# Replacements in a minibinder against RNA 2',3'-cyclic phosphodiesterase

The binder covers a surface of strands and loops on RNA 2',3'-cyclic phosphodiesterase from Rhodobacterales, where hydrophobic side chains lie among many arginines and a few acidic residues. It is a 74-residue minibinder that engages this surface through two helices and their connecting loop. All structures and binding outcomes here are predicted, not measured.

Target sequence: MRAFVGLPLPDDLTDRLEALAAPLRFGRAVPAENMHVTLAFLDDQPEELLAELHEELASLCLPAPEIAVAGLDVFGGNKPRLLFASVRQDDALTALRNKVRQAARAVGIDLPHERFRPHISLRRFHRLRAGEQQELDHLIAAQGAFAWPAFQPPECAMIGSTLTPEGAQYDTLATYPLG

Starting binder: QREEKKIMRKLLLAAFQEEFDELEKEFWELERAFENSDDDDDDEEFQKRYDEYMEQFEEAQKRYREFEKMLKKQ

Each mutant is made from and compared with the baseline, the best design so far. Replacements are always in the binder.

## Arginine 32 to glutamate and glutamine 47 to arginine

Arg32, in helix 1, forms salt bridges with target Asp43 and Glu114 and rests against Phe41. Gln47, in helix 2, hydrogen-bonds to target Gly76 and Arg81 and touches Lys79. The pair of replacements is computed to be unfavorable.

Glu32 only grazes target Phe41 and Pro112, while Arg47 sits near the target's positive Lys79 and Arg81. Poor charge matching at either site could be responsible.

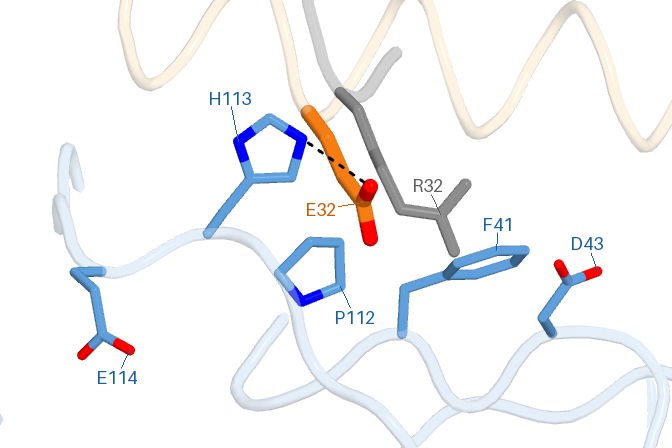
Arginine 32 to glutamate near target Phe41, Asp43 and Glu114, with the old side chain gray, the new one orange and target residues blue. The close-ups each come from a single predicted structure, whose polar contacts are dashed; a bond that most other predictions lack is treated as absent in the text.

## Phenylalanine 57 to tryptophan and glutamate 58 to aspartate

In helix 2, Phe57 lies against target Arg28 and Leu163, and Glu58 touches and hydrogen-bonds to target His126. Predicted binding is weaker for this mutant.

Trp57 keeps the same partners, whereas the shorter Asp58 retains the hydrogen bond without the packing. Binder Glu55 also loses its salt bridge to target Arg127. Neither replacement can be blamed individually.

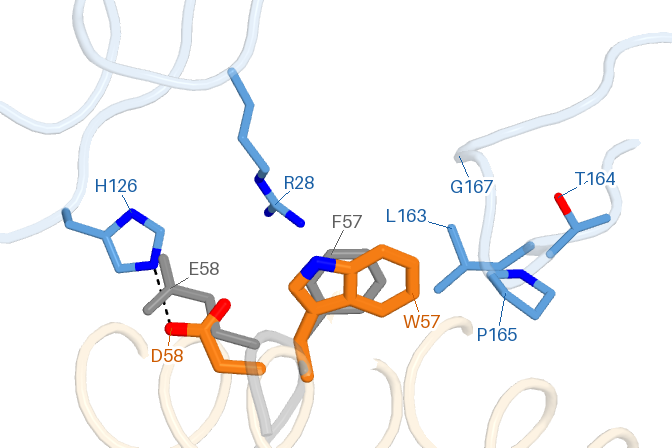
Phenylalanine 57 to tryptophan and glutamate 58 to aspartate, with target Arg28, His126 and Leu163.

## Glutamine 47 to glutamate and glutamate 58 to leucine

These helix 2 residues supply hydrogen bonds, Gln47 to target Gly76 and Arg81, and Glu58 to target His126. The predicted effect of replacing them is negative.

Glu47 trades its bonds for a salt bridge with target Lys79, and Leu58 merely leans on His126. The lost hydrogen bonding may outweigh the new charge pair, though each position's share is unknown.

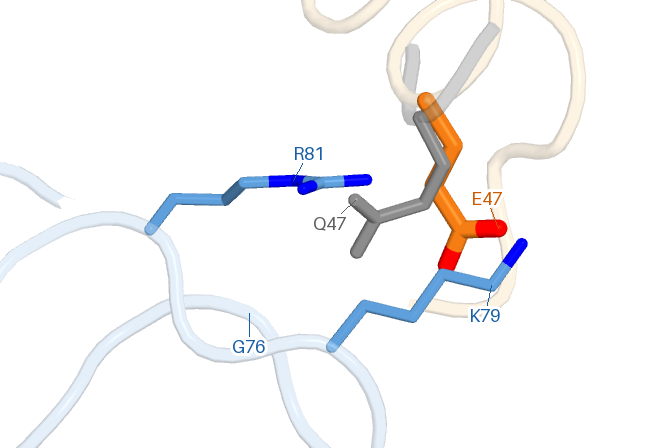
Glutamine 47 to glutamate, with target Gly76, Lys79 and Arg81.

## Tyrosine 50 to phenylalanine

Tyr50, in helix 2, lies along target Arg81 and hydrogen-bonds to the target backbone at Arg81 and Phe125. With phenylalanine here, predicted binding is weaker.

The ring still meets Arg81, but the hydrogen bonds vanish with the hydroxyl. That group probably helps anchor the helix by bridging separate stretches of target backbone.

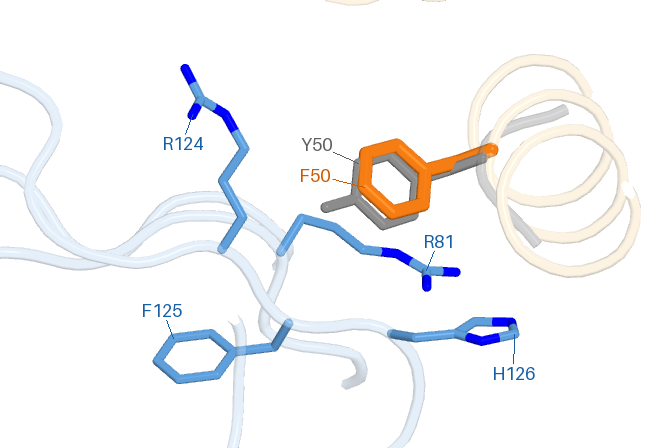
Tyrosine 50 to phenylalanine, beside target Arg81 and Phe125.

## Phenylalanine 34 to histidine

Near the end of helix 1, Phe34 nestles among target Phe75, Leu82, Phe84, Arg117 and His119, with its backbone bonded to Arg117. Histidine is computed to be unfavorable.

The binder shifts, and His34 instead touches target Arg81 and Arg124 and bonds to the backbone of Phe125. A smaller, polar ring seems poorly suited to the original, largely hydrophobic pocket.

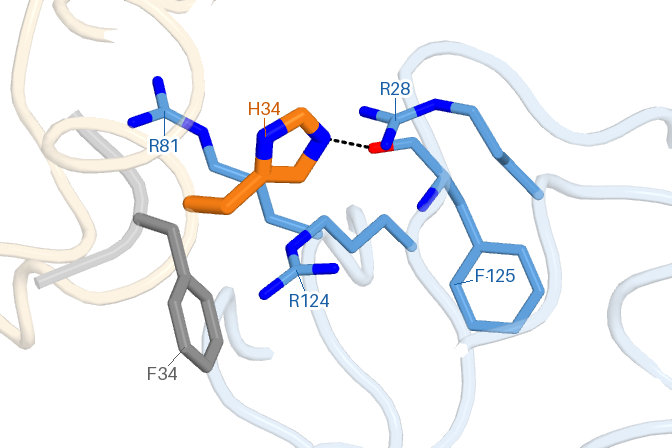
Phenylalanine 34 to histidine, with the old binder overlaid on the new pose near target Arg81, Arg124 and Phe125.

## Glutamine 47 to leucine

This replacement removes the helix 2 amide that bonds to target Gly76 and Arg81. Predicted binding is essentially unchanged, and the baseline keeps glutamine.

Leu47 rests against target Lys79 and Arg81, and binder Met54 gains contact with target Arg124 and Phe125. The glutamine's hydrogen bonds appear dispensable, at least when packing can substitute for them.

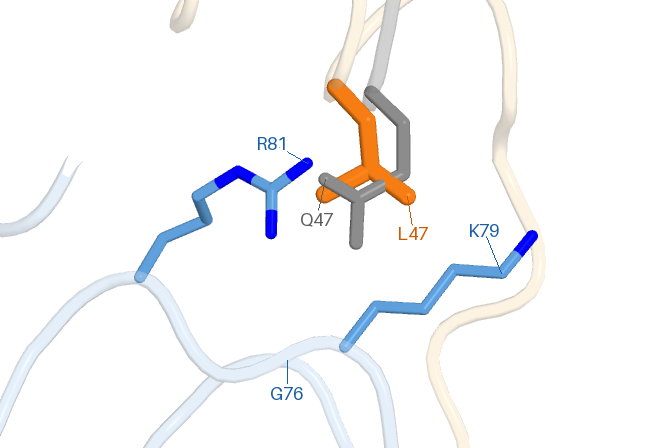
Glutamine 47 to leucine, with target Gly76, Lys79 and Arg81.

## Glutamate 35 to asparagine and glutamate 55 to aspartate

Glu35, in helix 1, touches target Phe41 and bonds to the backbone of Arg117. Glu55, in helix 2, touches target His126 and forms a salt bridge with Arg127. Predicted binding is stronger, and both replacements enter the baseline.

Asn35 now contacts and hydrogen-bonds to target Glu114, while Asp55 keeps the salt bridge and bonds to His126. Binder Asn36 gains a backbone hydrogen bond to target Arg115. A neutral amide plausibly suits acidic Glu114 better than a carboxylate does, but this mutant alone cannot assign the credit.

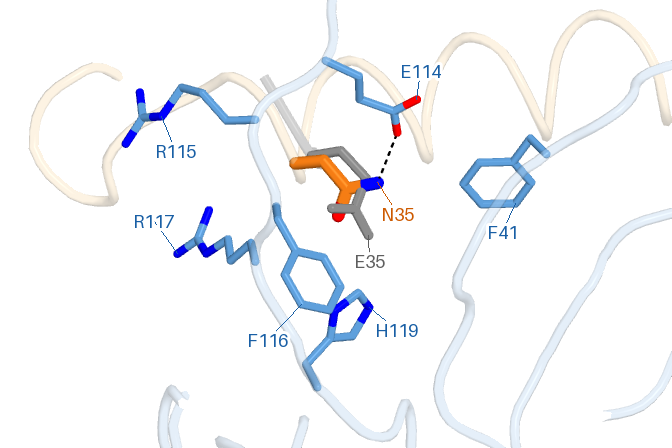
Glutamate 35 to asparagine, with target Phe41, Glu114, Arg115 and Arg117.

## Lysine 25 to threonine and aspartate 42 to asparagine

In the baseline, Lys25 of helix 1 only brushes target Arg2, and Asp42 of the loop skims target Gly76, Gly77 and Asn78. The predicted effect is neutral, so neither replacement is kept.

Thr25 hydrogen-bonds to Arg2, and Asn42 remains peripheral. An added hydrogen bond does not necessarily improve a design.

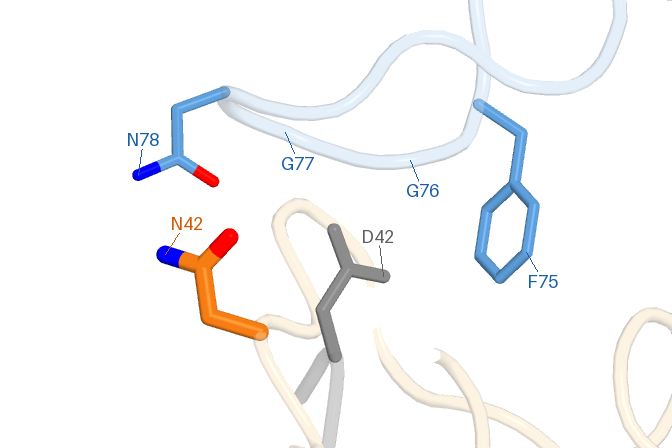
Aspartate 42 to asparagine, near target Gly76, Gly77 and Asn78.

## Arginine 32 to glutamine

From helix 1, Arg32 pairs with the charges of target Asp43 and Glu114 and also touches Pro112. This replacement is computed to be unfavorable.

Gln32 makes only glancing contact with Pro112 and Glu114. Glutamate also lost the salt bridges earlier, so this acidic patch likely needs a long, positive side chain.

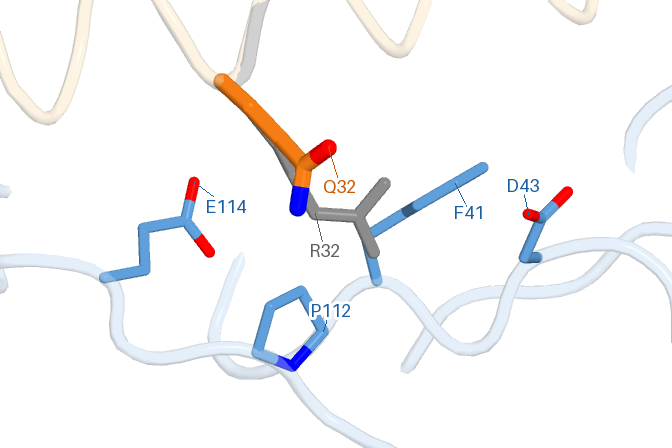
Arginine 32 to glutamine, with target Asp43, Pro112 and Glu114.

## Aspartate 21 to proline

Asp21 sits within helix 1 and scarcely reaches target Arg2. Proline has a negative predicted effect.

Pro21 makes no lasting target contact, and its binder neighbor Phe20 loses its hold on target Leu163, Thr164 and Pro165. Proline lacks the backbone NH used in helical hydrogen bonding, so local distortion is a likely cause.

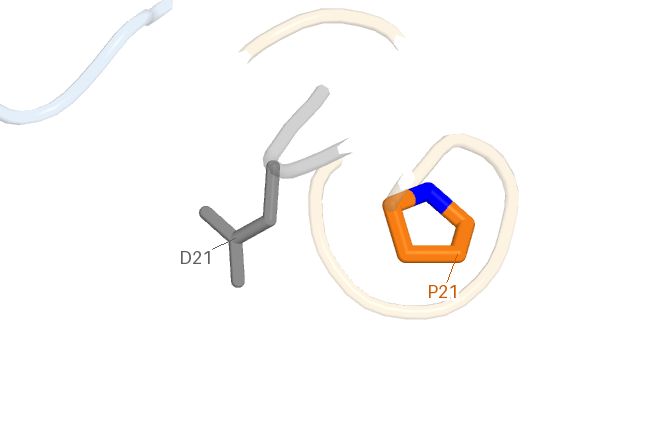
Aspartate 21 to proline, with no target residue near enough to draw.

## Asparagine 36 to serine

At the end of helix 1, Asn36 touches target Glu114 and hydrogen-bonds with Arg115. Predicted binding is weaker with serine.

Ser36 just grazes Glu114, and the bonds to Arg115 are gone. Binder Trp28 also loses contact with target Ala3 and Asp43. Serine may be too short to hold this helix end against the target loop.

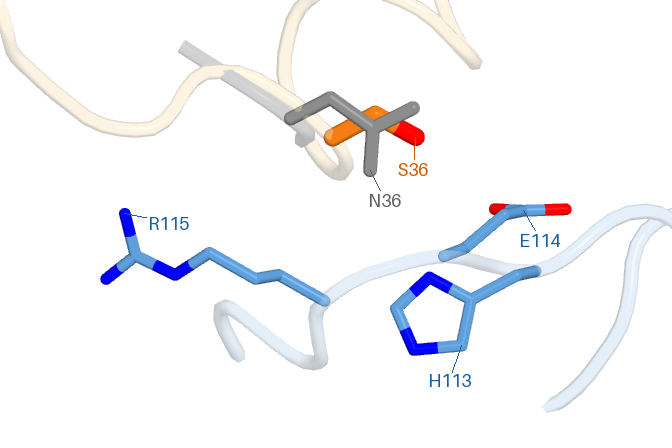
Asparagine 36 to serine, beside target His113, Glu114 and Arg115.

## Phenylalanine 34 to isoleucine

Phe34 occupies the target pocket formed by Phe75, Leu82, Phe84, Arg117 and His119. The predicted effect of isoleucine is negative.

Ile34 reaches only Phe75 and Leu82, and neighboring binder Asn35 lets go of target Glu114. Hydrophobicity alone appears insufficient, probably because a small branched side chain cannot fill the space of a flat ring.

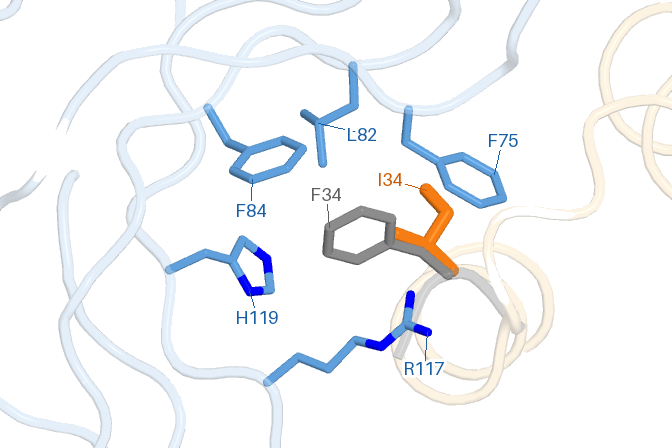
Phenylalanine 34 to isoleucine, among target Phe75, Leu82, Phe84, Arg117 and His119.

## Phenylalanine 34 to tyrosine

This mutant adds a hydroxyl to the ring that sits in the same pocket. It is computed to be unfavorable.

Tyr34 keeps target Phe75, Leu82 and His119 and the backbone bond to Arg117, but no longer packs against Phe84 or Arg117. Binder Arg32 also loses its salt bridge with target Asp43. The hydroxyl gains no hydrogen bond to the target and may crowd the pocket.

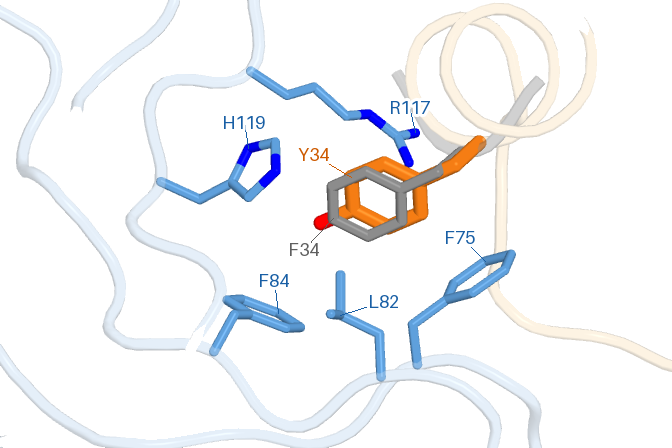
Phenylalanine 34 to tyrosine, among target Phe75, Leu82, Phe84, Arg117 and His119.

## Glutamine 61 to aspartate

Gln61, in helix 2, touches target Pro165 and bonds to its backbone. Predicted binding stays about the same, and the baseline retains glutamine.

The shorter Asp61 hardly reaches Pro165, which suggests that this contact contributes little.

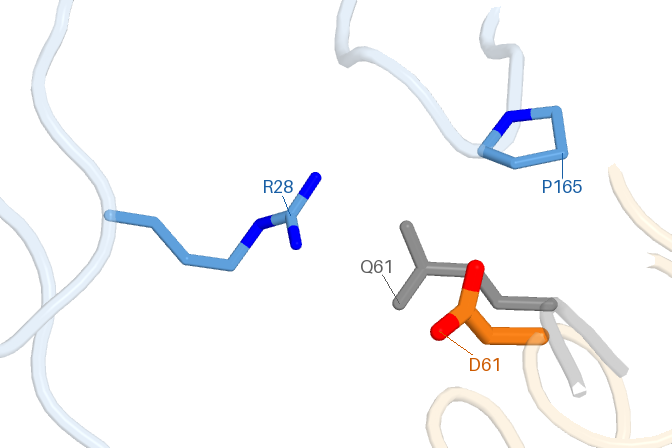
Glutamine 61 to aspartate, with target Arg28 and Pro165.

## Aspartate 55 to glutamate

Asp55, in helix 2, hydrogen-bonds to target His126 and forms a salt bridge with Arg127. Restoring the original glutamate is computed to be favorable, and this mutant becomes the baseline.

Glu55 keeps the salt bridge but drops the hydrogen bond. Extra reach might ease the pairing with Arg127, but the contacts do not explain the gain.

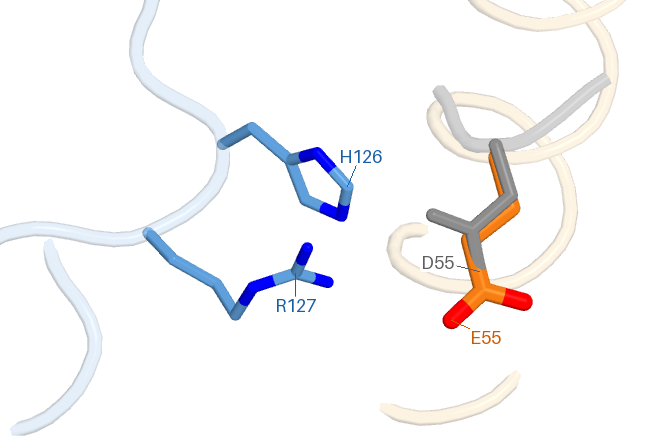
Aspartate 55 to glutamate, with target His126 and Arg127.

## The net replacement: glutamate 35 to asparagine

Best design overall: QREEKKIMRKLLLAAFQEEFDELEKEFWELERAFNNSDDDDDDEEFQKRYDEYMEQFEEAQKRYREFEKMLKKQ

With position 55 restored, glutamate 35 to asparagine is the only difference from the start. Predicted binding is much stronger than for the starting binder, and the interface is modelled with confidence. This comparison isolates Asn35, whose benefit probably comes from offering target Glu114 a hydrogen bond in place of a nearby negative charge.

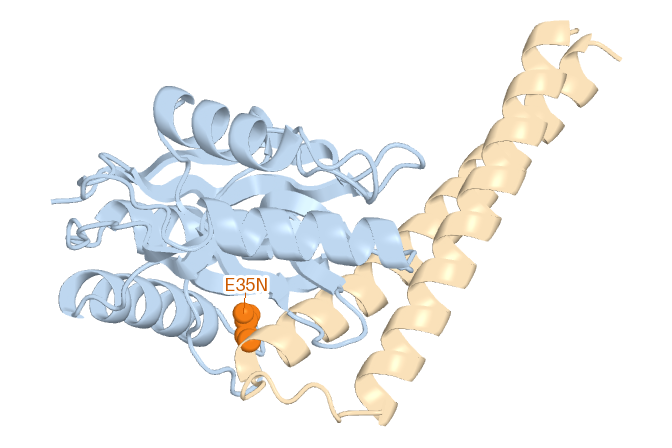
The whole final complex, with the target pale blue, the binder pale orange and the glutamate 35 to asparagine replacement as orange spheres.

## What this target wants from a binder

The predictions favor a closely fitted end of helix 1: phenylalanine at 34 for the hydrophobic pocket, arginine at 32 for target Asp43 and Glu114, and asparagines at 35 and 36 for target Glu114 and Arg115. On helix 2, they favor tyrosine at 50, whose hydroxyl reaches the target backbone, and glutamate over aspartate at 55, opposite target Arg127. Binder Phe20, Glu24 and Trp28 also make broad modelled contact, though none is tested by replacement.

Binder positions 25, 42, 47 and 61 each tolerate at least one alternative, while 57 and 58 remain unresolved because they change only in pairs. The predictions argue against proline at 21 within helix 1, removing the positive charge at 32, shortening 36, dropping the hydroxyl at 50, and putting a polar ring or a branched side chain at 34.